User: How does a helical minibinder grip an exposed loop that mixes lysines, greasy side chains and glycines with bare backbone? That is the problem posed by this YopX protein domain-containing protein from Flavobacteriales.

Target sequence: MKNTYKRMPEQIRIDYEDLTETKKVNIYTGGLYMDYKGEPFTGFAVGTDYASGKREVTWEQQYVKGEGIGWSIDYYNNGMIKNESLDIGATNVYFVEYDEEGNSLGDNFFAEDLLEELCEIIGEDPKNAKPLELN

Starting binder: RERLKNIPKSLEEFEKLVDEAVENGDKQMLAVISAAFLQYLKRNLGVKKEDVKDKYLKPVQDKVDEMDAEELGSEIIKMMRAILEEFENR

Predicted starting complex, target first:
């Protein structure tokens, strides 16, 4: 029951284990700089788990020019989206939760005054800060 | 995906978090604490990142790769104290 909807589906998805974690911390944002094929990574890092004997996606995190920023997604074990957040630095801007059937359990803005700045950085439309229609 | 639960409300709280991160050897948490301090400056003192970036943060950021957690923690504490010394009385 893998949903087919993704945030910013035009951006590349790369398994986190195929990225290069640099040792450089960013004291302005709190993140680690990440590279892909020798360049600062822009796209979504995909967290995976193989304990079941199959590749299962457990999380995704957006990066822009090596910095973790933007969308962050967690998944249920059944492959459905569990929650999504928009983050800039250490601040959560937007958050939404879903049940295992894809119904929204609610969403909230925690720092809405930062939404437009964040969306400009990641290339997102601010109107997309709302629940996805997963079912 | 490291972050703080709440932004600390005082320098003393920031320094305690730095000490804990140093004890754990956690440079990324030190960076998270630094980022939270920038938010604290904006929200509580009206100090923008641009006001402190070049004078206070850049010298630390330029050397971050040369530092272990103890060295970075010491530099972040010095940085936070220096910033507050300049801006709290403006």
């Amino acid at each position: 029951m893998k949903n087919t909807y993704k945030r910013m589906p035009e951006q590349i998805r790369i398994d986190y284990e195929d990225l290069t974690e640099t040792k450089k911390v960013n004291i302005y944002t709190g993140g680690l700089y990440m590279d892909y094929k020798g360049e600062p990574f822009t796209g979504f890092a995909v967290g995976t788990d193989y304990a079941s004997g199959k590749r299962e996606v457990t999380w995704e995190q957006q990066y822009v020019k090596g910095e973790g920023i933007g969308w962050s997604i967690d998944y249920y074990n059944n492959g459905m989206i569990k929650n999504e957040s928009l983050d800039i630095g250490a601040t959560n801007v937007y958050f939404v939760e879903y049940d295992e059937e894809g119904n929204s359990l609610g969403d909230n803005f925690f720092a809405e005054d930062l939404l437009e700045e964040l969306c400009e950085i990641i290339g997102e439309d601010p109107k997309n800060a709302k629940p996805l229609e997963l079912n | 995906r490291e972050r703080l639960k709440n932004i600390p409300k005082s320098l003393e709280e920031f320094e305690k978090l730095v000490d804990e991160a140093v004890e754990n050897g956690d440079k990324q948490m030190l960076a998270v604490i630094s980022a939270a301090f920038l938010q604290y400056l904006k929200r509580n003192l009206g100090v923008k990142k641009e006001d402190v970036k070049d004078k206070y943060l850049k010298p630390v950021q330029d050397k971050v790769d040369e530092m272990d957690a103890e060295e970075l923690g010491s530099e972040i504490i010095k940085m936070m104290r220096a910033i507050l010394e300049e801006f709290e009385n403006r």

Model: It has to cover nonpolar surface while giving buried polar groups hydrogen-bond partners. The binder's second and third helices lie against the target loop from K23 to Y33, while binder R1 reaches a neighboring sheet. All structures and binding effects here are computed, and none are measured.

User: Binder Q28, in the second helix, rests against target L32. What does Q28H do?

Model: The mutant is predicted to bind better and becomes the best design so far. Histidine keeps the L32 contact and hydrogen-bonds to the backbone of target G30, probably because its compact polar ring suits the exposed glycine. Elsewhere, binder K27 gains a hydrogen bond to target K23's backbone, and binder K49 and K58 engage target Y28.

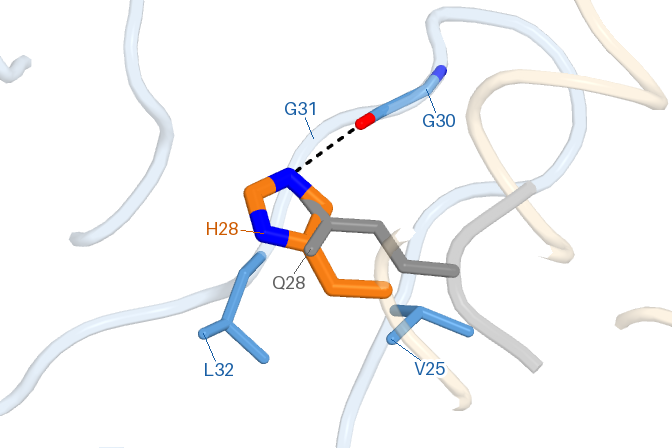
Q28H near target G30 and L32, with the old side chain gray, the new one orange and target residues blue. Here and below, any dashes link polar atoms that lie close in one sampled model; some don't hold up in repeat predictions, and the text doesn't count them.

User: Binder K53 starts out against target Y28, and L57 touches target I27 and Y28. What about K53S with L57F?

Model: Predicted binding is essentially unchanged, so neither is kept. Serine hydrogen-bonds to Y28, and phenylalanine covers the same residues as leucine, suggesting room for a larger hydrophobe.

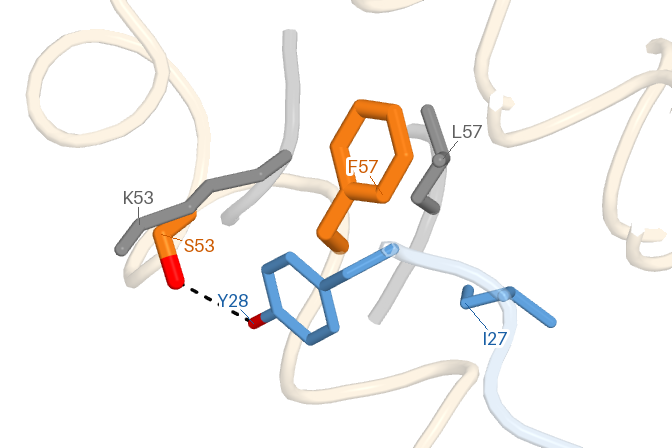
L57F and K53S beside target I27 and Y28.

User: Binder H28 meets target G30 and L32, while L72 grazes target V25. How does H28Y with L72F fare?

Model: Predicted affinity is lower than for the best design so far. Phenylalanine reaches target V25 and I27, but tyrosine trades histidine's contacts for one with target G31. Losing the backbone hydrogen bond may be responsible, though the two substitutions cannot be separated.

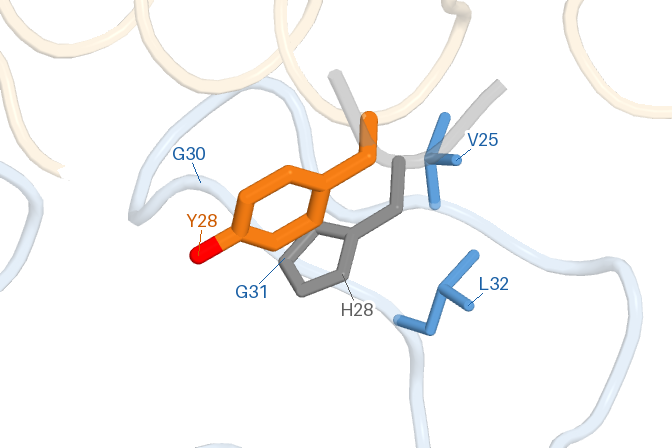
H28Y near target G30, G31 and L32.

User: Binder A31, in the second helix, nestles among target V25, I27 and G30. And A31I?

Model: It is expected to hurt badly, and no reliable bound arrangement emerges. The helix probably sits too close to the loop to admit a branched side chain.

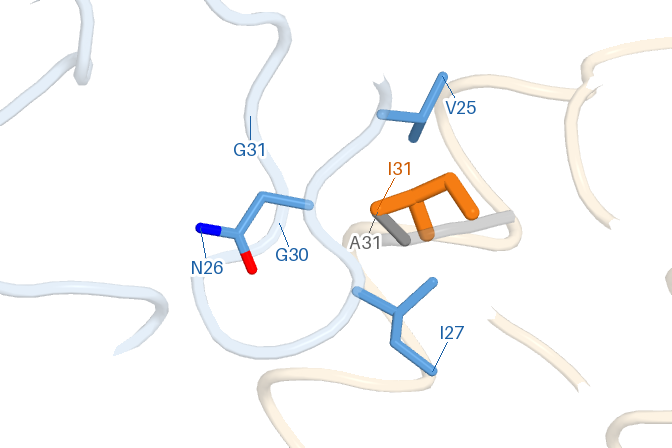
A31I among target V25, I27 and G30.

User: Binder R1 touches target W59, hydrogen-bonds to S72 and forms a salt bridge with D74. What if R1E accompanies A31Q at that alanine?

Model: This mutant is predicted to bind far worse, and its placement is uncertain. Glutamate could repel D74, while glutamine could crowd the loop as isoleucine seems to. Either might suffice.

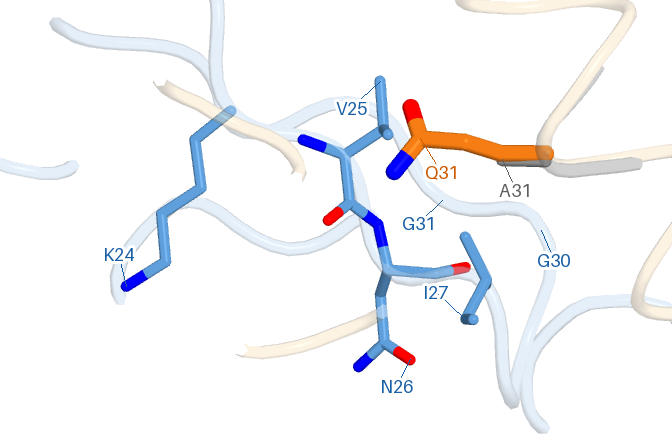
A31Q near target V25, I27 and G30, with the mutant laid onto the earlier design's pose.

User: Binder K58 shares a backbone hydrogen bond with target Y28, and M79 skims target I27. What comes of K58I with M79F?

Model: Predicted affinity stays about level, and the pair is dropped. Both new side chains only brush those same residues, so they probably lie at the interface's margin.

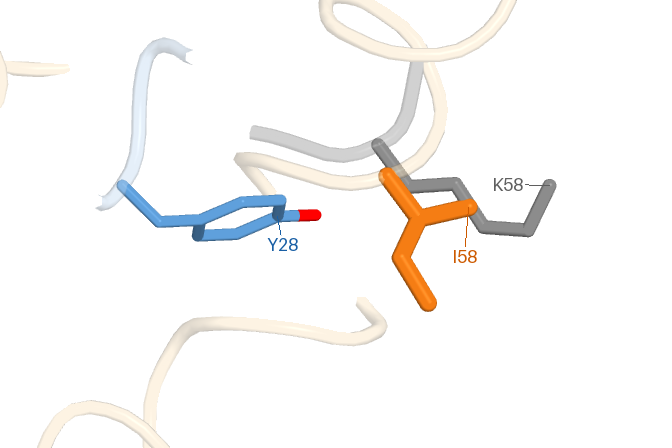
K58I beside target Y28.

User: In the third helix, binder L57 covers target I27 and Y28, and V64 touches target V25. What about L57V with V64I?

Model: Together they are predicted to diminish binding. Valine keeps leucine's partners and isoleucine adds target K24, but binder K27 and K49 lose their contacts. Both new residues are beta-branched and may subtly shift the helix, though the cause is unclear.

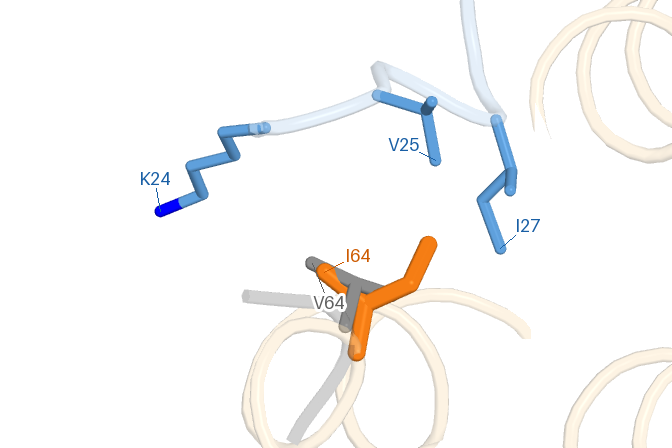
V64I beside target K24, V25 and I27.

User: What does L57E alone do at that spot beside target I27 and Y28?

Model: Predicted binding is sharply reduced. Glutamate touches Y28 but not I27, and binder K27, K49 and K58 lose their contacts. Since phenylalanine seems tolerated, the likely problem is stripping water from a charge in nonpolar surroundings.

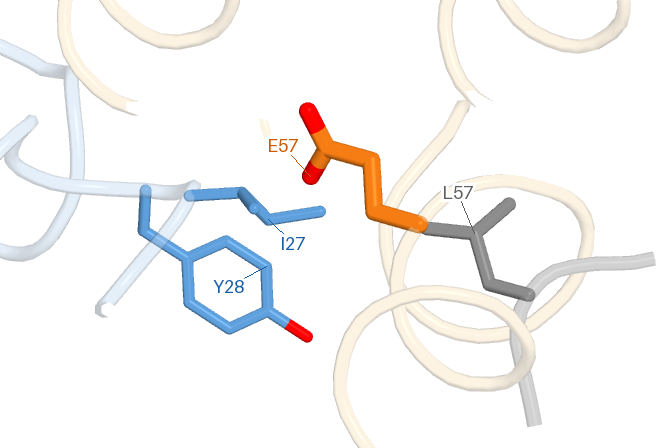
L57E beside target I27 and Y28.

User: Binder S34 lies against target I27 and hydrogen-bonds to its backbone. How does S34M fare with L57F, which replaces the leucine beside target I27 and Y28?

Model: The mutant is predicted to bind worse. Methionine touches I27 without the hydrogen bond, and binder L38 slips off target Y28. L57F appeared earlier in a neutral pair, so suspicion falls on losing serine's small hydroxyl-bearing side chain.

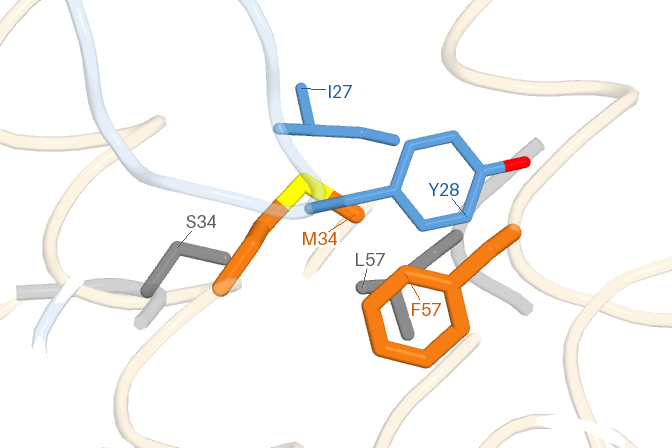
L57F and S34M beside target I27 and Y28.

User: Suppose S34T replaces that serine, while R1E replaces the binder arginine paired with target D74?

Model: Predicted affinity is much lower, with no dependable model of the complex. Threonine keeps a hydroxyl, but its methyl may crowd the loop. R1E is also common to both mutants carrying it that collapse, so charge repulsion is plausible but not isolated.

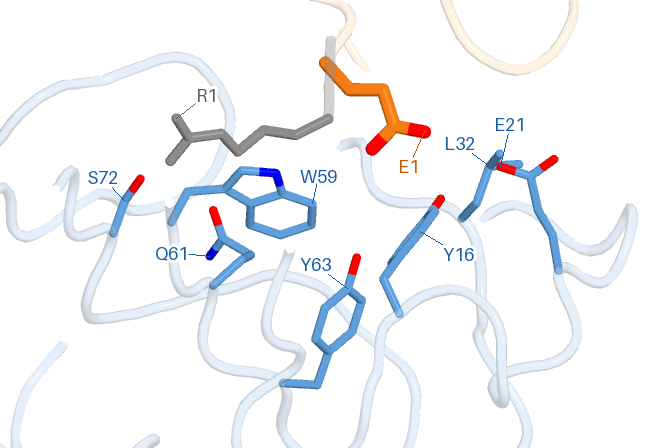
R1E near target W59, Q61 and S72.

User: Binder K27 hydrogen-bonds to target K23's backbone, and loop residue K49 leans on target Y28. What about K27R with K49Y?

Model: The pair is predicted to boost binding and joins Q28H in the best design so far. Arginine keeps the hydrogen bond and adds target V25, while tyrosine spans target Y28, G89 and A90. Binder L38 also reaches A90, although A35 loses a backbone hydrogen bond to target I27. Broader surface coverage may explain the gain, but neither substitution can take sole credit.

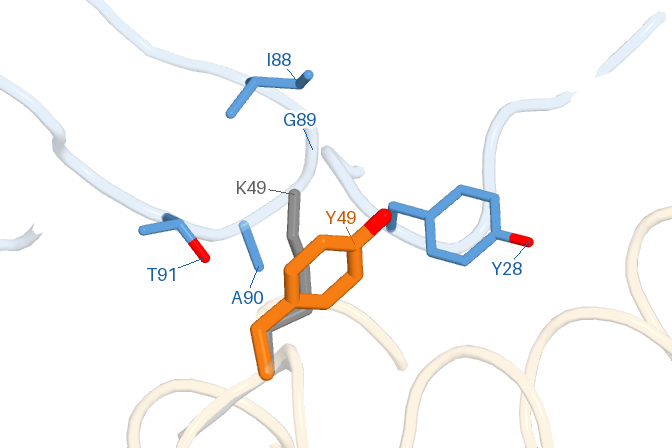
K49Y near target Y28, G89 and A90, with the old binder laid onto the new pose.

User: Binder L38 and Y49 now both touch target Y28 and A90, with Y49 also reaching G89. And L38G with Y49W?

Model: That combination is expected to hurt. Tryptophan retains Y28 and A90 and hydrogen-bonds to Y28's backbone, but misses G89. Glycine makes no lasting contact, and may both leave a gap and loosen the helix.

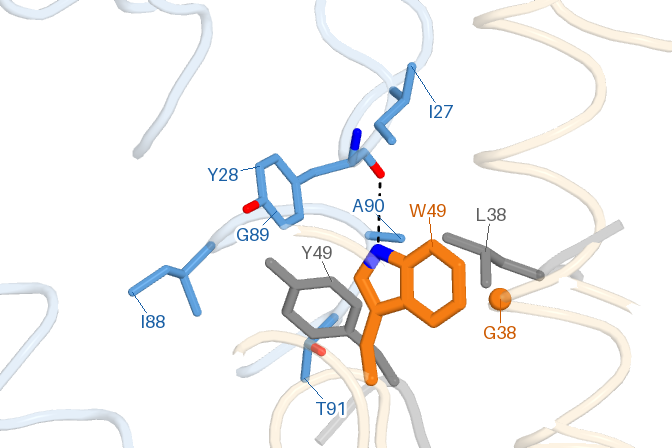
Y49W and L38G near target Y28, G89 and A90.

User: Binder Q61 hydrogen-bonds to the backbone of target V25 and I27 and touches I27 and Y28. V64 rests on target V25. What do Q61E and V64A do?

Model: Predicted binding is about the same, so neither is retained. Glutamate stays against I27 and Y28 and swaps the backbone bonds for a hydrogen bond to Y28, which may compensate. Alanine scarcely reaches V25.

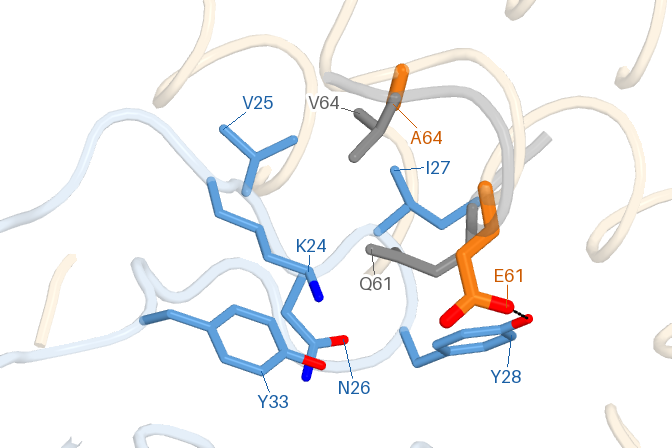
Q61E and V64A near target V25, I27 and Y28.

User: What about R1T with V64D, replacing the binder arginine at target W59, S72 and D74 and the valine on target V25?

Model: Predicted affinity hardly moves, and the best design so far stands. Threonine has no persistent contact, while aspartate touches V25 and hydrogen-bonds to its backbone. Either arginine's salt bridge is dispensable or the new bond offsets its loss.

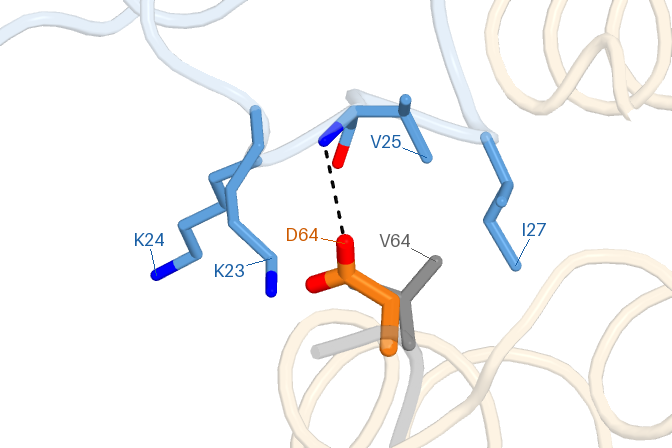
V64D near target K23, K24 and V25.

User: Binder K48, in a loop, has no regular target partner, and D65, in the third helix, touches target K24. How does K48N with D65L fare?

Model: Predicted binding is improved, and both enter the best design so far. Asparagine stays clear of the target, while leucine lies against target K23 and K24. Lysines have long hydrocarbon stems that leucine may cover better than aspartate does, though an indirect effect of K48N remains possible.

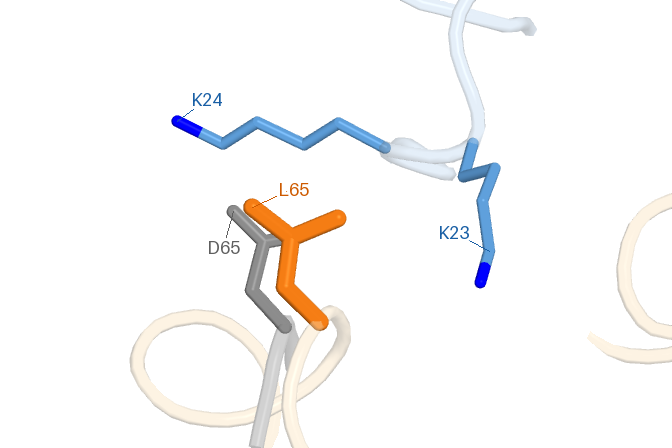
D65L beside target K23 and K24.

User: Binder Y49 spans target Y28, G89 and A90. What does Y49R do?

Model: It is predicted to diminish binding greatly. Arginine only grazes Y28 and G89, binder L38 loses target A90, and binder E50 loses target L114. This isolates position 49 and suggests that a flat ring fits here better than a flexible, charged chain.

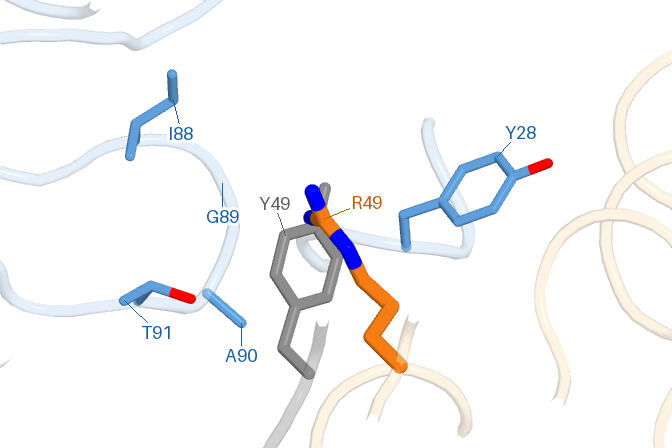
Y49R near target Y28, G89 and A90.

User: And Y49L at that same patch, together with R1S, which replaces the binder arginine at target W59 and D74?

Model: The mutant is predicted to bind much worse. Leucine touches only Y28, serine has no stable partner, and binder E50 again loses target L114. Since R1T was tolerated in another pair, the likelier cause is leucine's failure to reach G89 and A90.

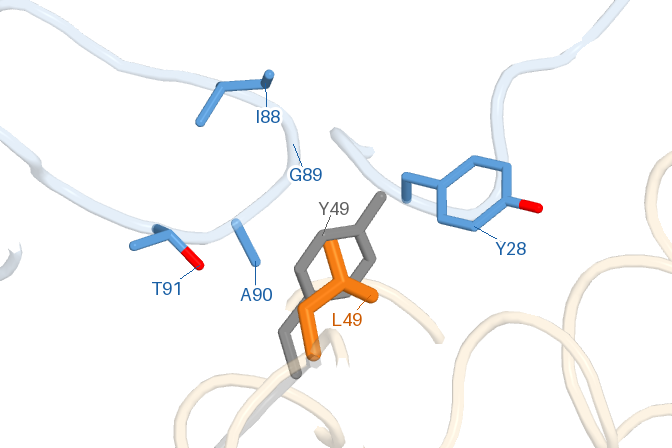
Y49L near target Y28, G89 and A90.

User: Which design comes out best overall?

Model: The one carrying K27R, Q28H, K48N, K49Y and D65L. It has a confidently modelled interface and is predicted to bind far better than the start.

Final binder: RERLKNIPKSLEEFEKLVDEAVENGDRHMLAVISAAFLQYLKRNLGVNYEDVKDKYLKPVQDKVLEMDAEELGSEIIKMMRAILEEFENR

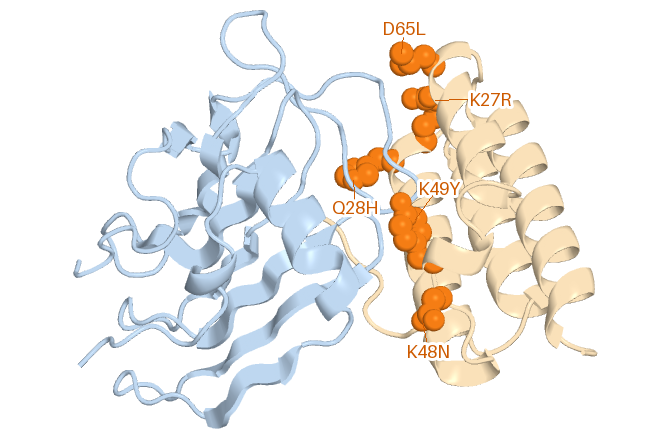
The final complex, with the target pale blue, the binder pale orange and side chains that differ from the start as orange spheres.

User: What does this target want from a binder?

Model: The predictions favor a close fit along the target loop, with small residues where the second helix comes nearest and polar groups that reach exposed backbone. On the binder, that means alanine at 31, serine at 34 for target I27, histidine at 28 for target G30, and arginine at 27 for target K23 and V25.

Around target Y28, they favor leucine at binder 38, a sizable hydrophobe at 57, and tyrosine at 49 extending to target G89 and A90. Leucine at binder 65 appears to suit the target's lysine stems. Binder positions 53, 58, 61, 64 and 79 look more forgiving, though these readings, like several of the preferences, rest on paired substitutions.

The clearest things to avoid are bulk at binder 31, a negative charge at 57 and arginine at 49. With less certainty, the predictions also disfavor larger residues at 34, glycine at 38, leucine at 49 and glutamate at 1.